# Designing a minibinder against FliE

The target is the flagellar hook-basal body complex protein FliE from Nitrospiraceae.

Target sequence: MNTLQQAISKVNDIQLEAGQATQALMTGQTQNIHQTMVALQEADVSFQLMMQIRNKLVSAYEEIQRMQI

Starting minibinder: MSSEEEEEEEKREELLELVKKLLKKGDHLSEEREETSKEMKKAILKLKKGKNEESKKELRKQLKKMRKLDRKINKLYQKMDEFVEELR

In silico complex, binder last:
Amino acid sequence: MNTLQQAISKVNDIQLEAGQATQALMTGQTQNIHQTMVALQEADVSFQLMMQIRNKLVSAYEEIQRMQI
Amino acid sequence: MSSEEEEEEEKREELLELVKKLLKKGDHLSEEREETSKEMKKAILKLKKGKNEESKKELRKQLKKMRKLDRKINKLYQKMDEFVEELR
């Protein structure tokens, strides 16, 4: 698994954890609002790993444009 | 111009258009995710202040939207990663 696929997988796990924490709060399984907010913030921060994929694709687009003569 | 050169140029133009579409869609979905996260945090903070069925209803709505957005975004970036690997 390459570095970007590892980043996508990690972001997905963190997003699932944040969703599970939020659902547990709604159902009364937890009363820990701080833990839920931290999980949501971690999901937001982890999205920066997805920006590496976007930036790499932007670089590829620019390279392809330079090959047009 | 040979037929092979014409086919290669057509593939290149298709690739450029696909890249533009994926980037635009990704940016749009990312904006929606940012707004959804803000609304979820607002609803959670309202729960902290006391019992609020409206805040629970709003949080349920935003959680459903967030899960859908996350699935779309993850699939989109998986496709982008595969595309980048094919360019190499």

All structures and outcomes here are computed by a structural model and, though plausible, have not been checked by experiment.

## The central stretch of the binder's helices

What does Leu59Tyr, in the binder's second helix, do to the starting design?

Result: It is predicted to impair binding severely. Leucine rests against target Thr22 and Met26, whereas the tyrosine variant has no reliably modelled position on the target. The larger ring may not fit here. The starting design stays.

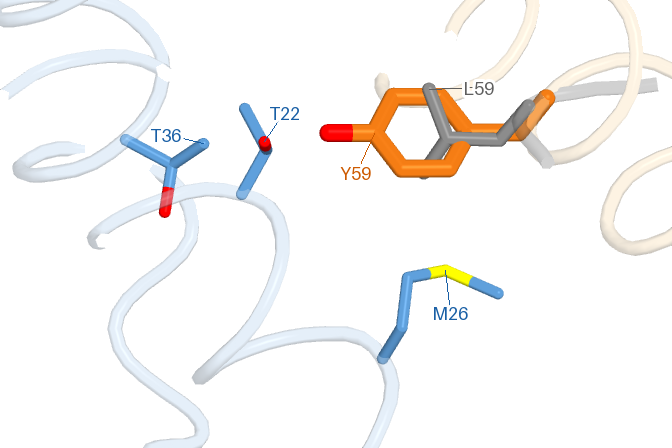
Leu59Tyr near target Thr22, Met26 and Thr36, with the old side chain gray, the new one orange and target residues blue. Each close-up shows one of several predicted models, with close polar atoms joined by dashes; only those that persist from model to model count as bonds in the text.

How does Asn74Lys, further along that helix, compare?

Result: Predicted binding hardly changes. Asparagine hydrogen-bonds to target Asn12 and Gln15, while lysine only leans on Asn12, and binder Leu16 gains contact with target Gln65. Those hydrogen bonds appear dispensable. The replacement is not kept.

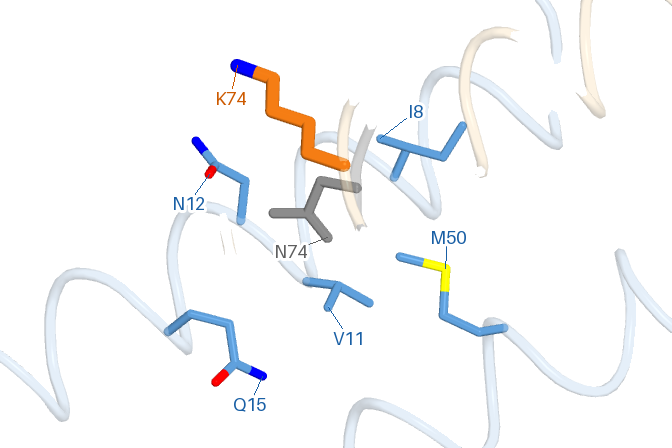
Asn74Lys near target Asn12, Gln15 and Met50.

What follows from Arg33Met in the binder's first helix?

Result: This variant is expected to hurt greatly and is discarded. Arginine forms a salt bridge with target Asp44 and lies against Phe47. With methionine, no dependable binding arrangement emerges, possibly because a neutral side chain cannot offset the aspartate's charge.

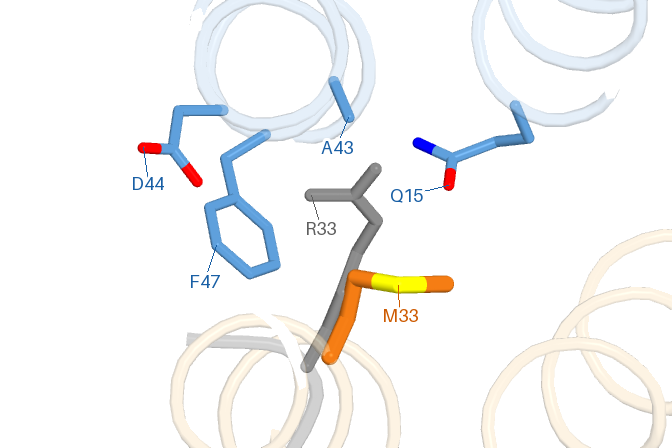
Arg33Met near target Asp44 and Phe47.

How does the binder fare with Ile73Gly in its second helix?

Result: The replacement is predicted to destabilize the complex and is dropped. Isoleucine covers target Phe47, but glycine only grazes target Met50, and binder Ser30 also loses Phe47. Removing the side chain probably exposes the ring, and glycine may loosen the helix too.

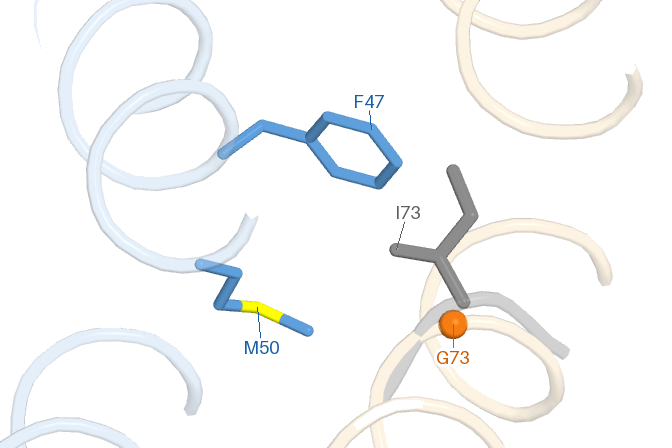
Ile73Gly near target Phe47 and Met50.

## The binder's C-terminus

What is the effect of Arg88Phe at the tip of the binder?

Result: It is expected neither to help nor to hurt. Arginine has no lasting contact with the target, and phenylalanine just brushes target Glu63, an unlikely partner for a hydrophobic ring. The starting design remains the best so far.

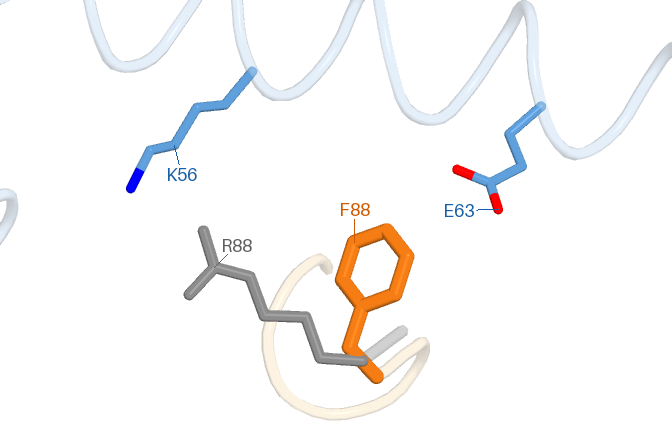
Arg88Phe near target Lys56 and Glu63.

What about Arg88Gln at the same position?

Result: Predicted binding is again much the same. Like arginine, glutamine finds no consistent partner, although binder Arg12 picks up target Gln65. The tip seems to contribute little, and this variant is also set aside.

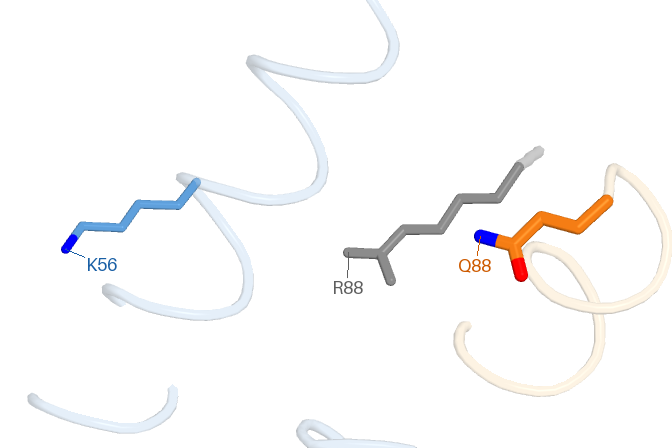
Arg88Gln near target Lys56.

## The patch around target Thr22

What happens with Leu59Lys in the binder?

Result: A large loss of binding is predicted, so leucine stays. Lysine retains target Met26 but loses Thr22, and the binder shifts. Binder Leu15 reaches target Tyr61, among other gains, while binder Ser30 and Met40 leave target Phe47 and Leu40. Together with the tyrosine variant, this suggests that position 59 needs a medium-sized nonpolar side chain.

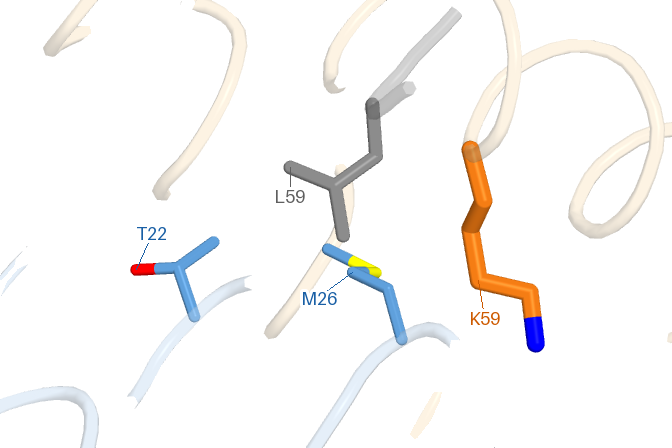
Leu59Lys near target Thr22 and Met26.

How does Leu63Arg, one turn along the binder helix, perform?

Result: The complex is predicted to be about as stable as before. Leucine contacts target Gly19, Thr22 and Gln23. Arginine keeps these neighbors and hydrogen-bonds to Gln23 and the Gly19 backbone, but binder Arg67 loses those same bonds. Binder Asp27 also loses its salt bridge to target Arg54, while binder Arg33 gains a hydrogen bond to target Gln15. Gains and losses may cancel, and the replacement is not adopted.

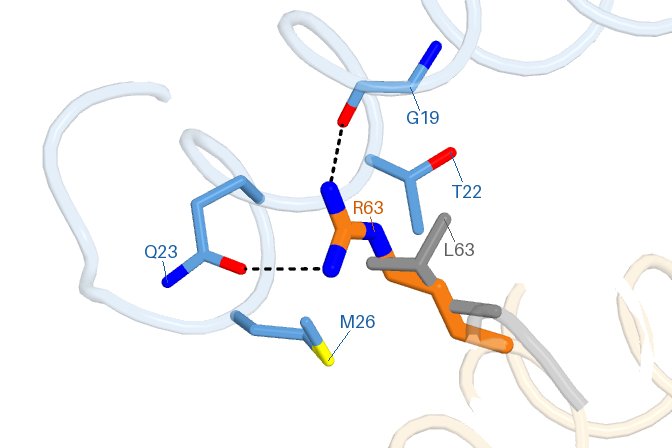
Leu63Arg near target Gly19, Thr22, Gln23 and Met26.

## The surface near the target's N-terminus

What does Asp81Ile do, late in the binder's second helix?

Result: It is predicted to improve binding. Aspartate touches only target Leu4, whereas isoleucine nestles among target Met1, Leu4, Gln5 and Leu57. Binder Ile73, Tyr77 and Arg88 also gain contacts with target Met50, Leu57 and Ile64, respectively. This mostly hydrophobic patch likely suits a branched hydrocarbon better than a charge. The variant becomes the best design so far.

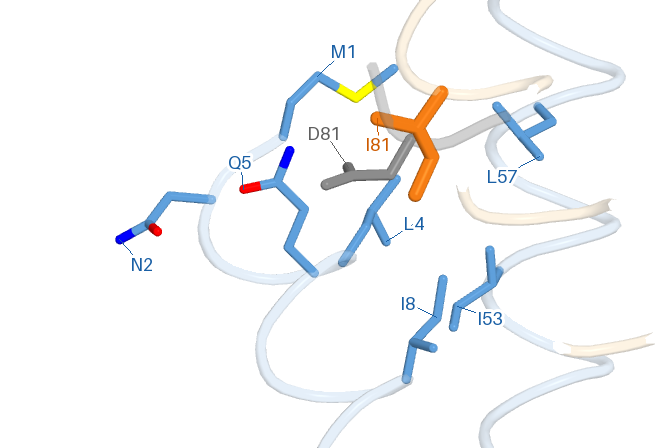
Asp81Ile near target Met1, Leu4, Gln5 and Leu57.

With Ile81 in place, what does Asn74Arg do to the binder?

Result: No appreciable change in binding is expected. Arginine preserves asparagine's contact with target Ile8 and hydrogen bond to Asn12, but not the bond to Gln15. As with lysine, a long basic side chain seems tolerated without benefit, and Asn74 stays.

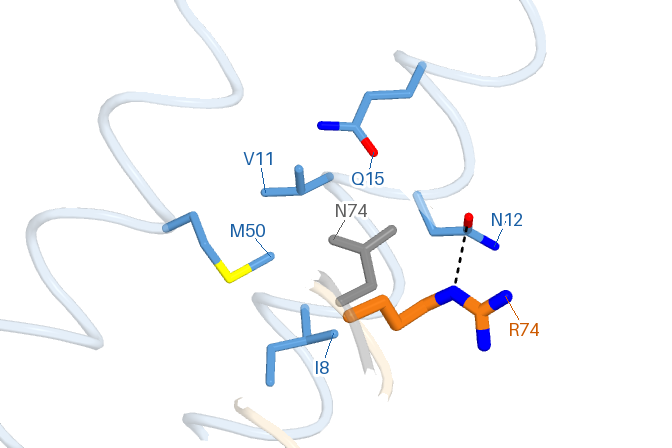
Asn74Arg near target Ile8, Asn12 and Gln15.

## Around target Met26 and Asp44

How does Leu47Phe, late in the binder's first helix, compare with the best design so far?

Result: The two are predicted to bind similarly. Leucine scarcely reaches target Ile33, while phenylalanine settles against target Leu25 and Met26. However, binder Met40 and Ile44 lose target Thr22 and Leu25, so the ring may simply displace existing packing. It is not carried forward.

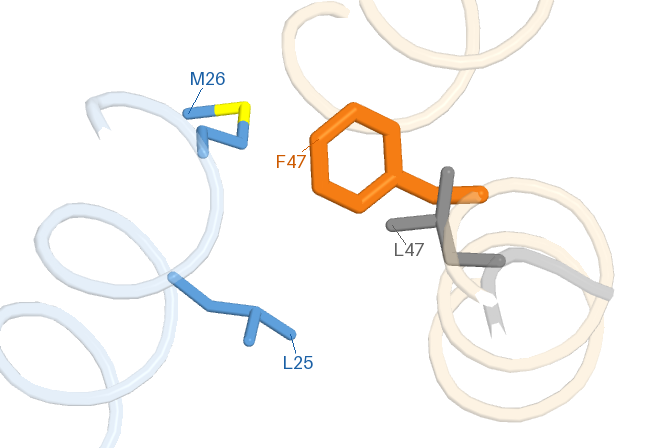
Leu47Phe near target Leu25 and Met26.

What comes of Arg33Trp in the binder?

Result: It is predicted to destabilize the complex strongly and is rejected. Tryptophan lies against target Ala43 and Phe47 and hydrogen-bonds to Asp44, but arginine's salt bridge is gone. Binder Ser30 also loses target Phe47, although binder Tyr77, Met80 and Phe83 gain packing. Since methionine fares badly too, the positive charge is probably what matters.

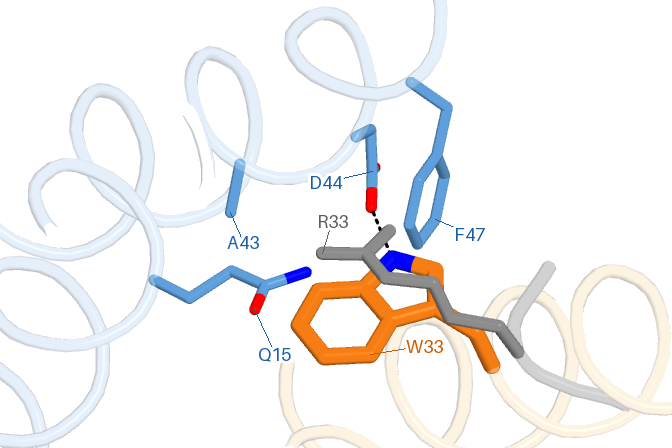
Arg33Trp near target Ala43, Asp44 and Phe47.

What is the outcome of Leu63Ala in the binder?

Result: Predicted binding is essentially unaffected. Leucine now sits against target Thr22, Gln23 and Met26, whereas alanine only skims Thr22 and Met26, and binder Arg67 loses its hydrogen bonds to target Gly19 and Gln23. With arginine also tolerated, position 63 appears secondary despite its contacts. Leucine is retained.

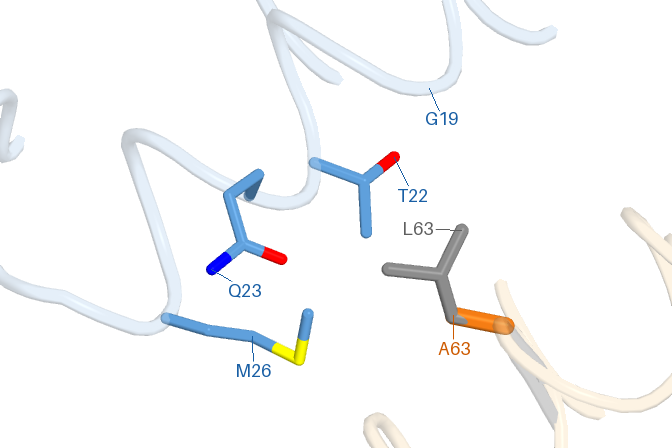
Leu63Ala near target Thr22, Gln23 and Met26.

## The binder's nonpolar face

What does Val19Ala do in the binder's first helix?

Result: It is expected to help. Valine contacts target Tyr61, while alanine meets target Val58 as the binder repositions. Binder Arg12 gains a backbone hydrogen bond with Tyr61 and contact with target Gln65, and binder Leu15 packs against Tyr61. Binder Lys20 loses Tyr61, and binder Arg67 and Asp70 lose hydrogen bonds to target Gly19 and Gln15. The smaller side chain may let the helix seat more comfortably. This variant, carrying Val19Ala + Asp81Ile, becomes the best design so far.

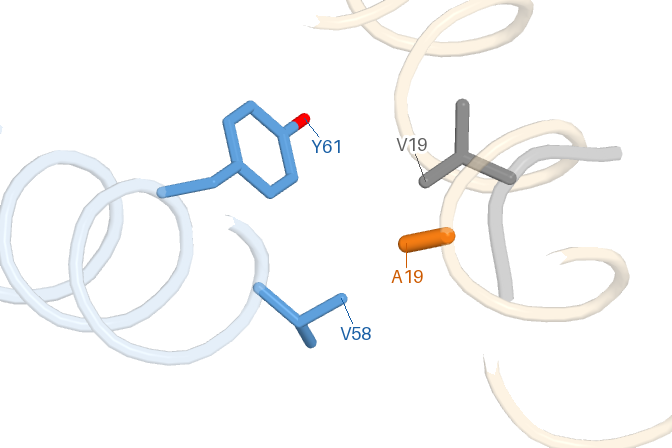
Val19Ala near target Val58 and Tyr61.

How does Ile44Val, in the same binder helix, change things?

Result: The replacement is predicted to impair binding and is not kept. Isoleucine touches target Leu25, Ile33 and Met37, and the shorter valine trades Ile33 for Thr36. Farther away, binder Arg12 and Leu15 lose target Tyr61 and binder Ala19 loses target Val58, though Arg12 finds new backbone partners. Isoleucine's extra carbon may help fill this patch, but the local contacts do not explain the distant changes.

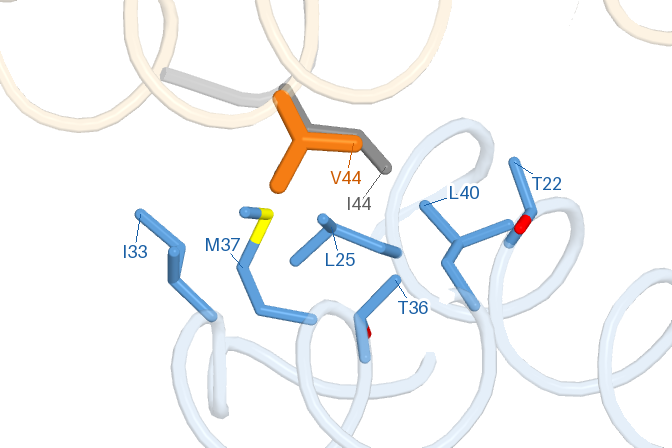
Ile44Val near target Leu25, Ile33, Thr36 and Met37.

What happens with Met80Gln in the binder's second helix?

Result: It is expected to hurt badly. Methionine fits among target Leu4, Ile53, Arg54 and Leu57, while glutamine keeps only Ile53 and Leu57. The binder moves, with its Arg12 and Leu15 leaving target Tyr61 and its Ala19 sliding from target Val58 to Tyr61. The side chains are similar in length, so the likely cost is placing a polar amide in greasy surroundings. Met80 stays.

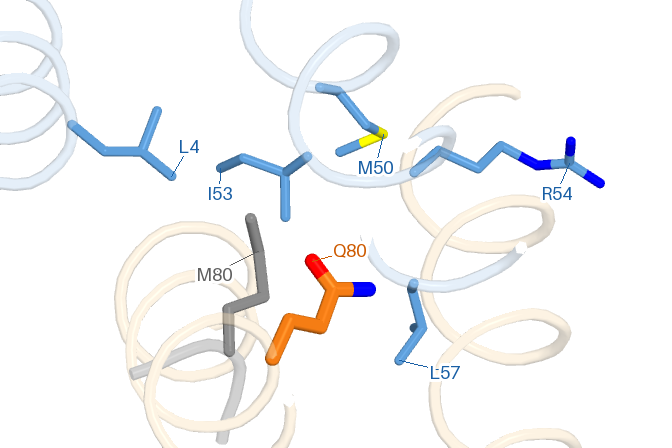
Met80Gln near target Leu4, Ile53, Arg54 and Leu57.

## What FliE wants from a binder

The best design overall carries Val19Ala + Asp81Ile. It is predicted to bind far better than the starting design, and its interface is modelled with confidence.

Final sequence: MSSEEEEEEEKREELLELAKKLLKKGDHLSEEREETSKEMKKAILKLKKGKNEESKKELRKQLKKMRKLDRKINKLYQKMIEFVEELR

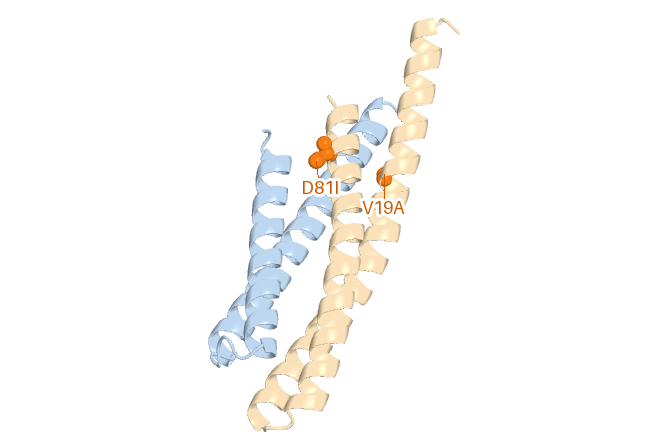
The whole final complex, with the target pale blue, the binder pale orange and side chains that differ from the start as orange spheres.

The predictions favor nonpolar side chains of the right size along the interface. Binder Met80 and Ile81 cover the patch around target Leu4 and Leu57, and binder Ile73 covers target Phe47. Binder Ile44 and Leu59 pack against the region spanning target Thr22 to Met37. At binder position 19, facing target Val58, the small alanine is preferred to valine. Among the polar contacts tested, the one to preserve is binder Arg33's salt bridge with target Asp44.

The predictions argue against removing that charge, placing polar groups at binder positions 80 or 81, putting tyrosine or lysine at 59, and trimming 44 or 73. Binder positions 47, 63, 74 and 88 accept the replacements tried, with no predicted gain in binding.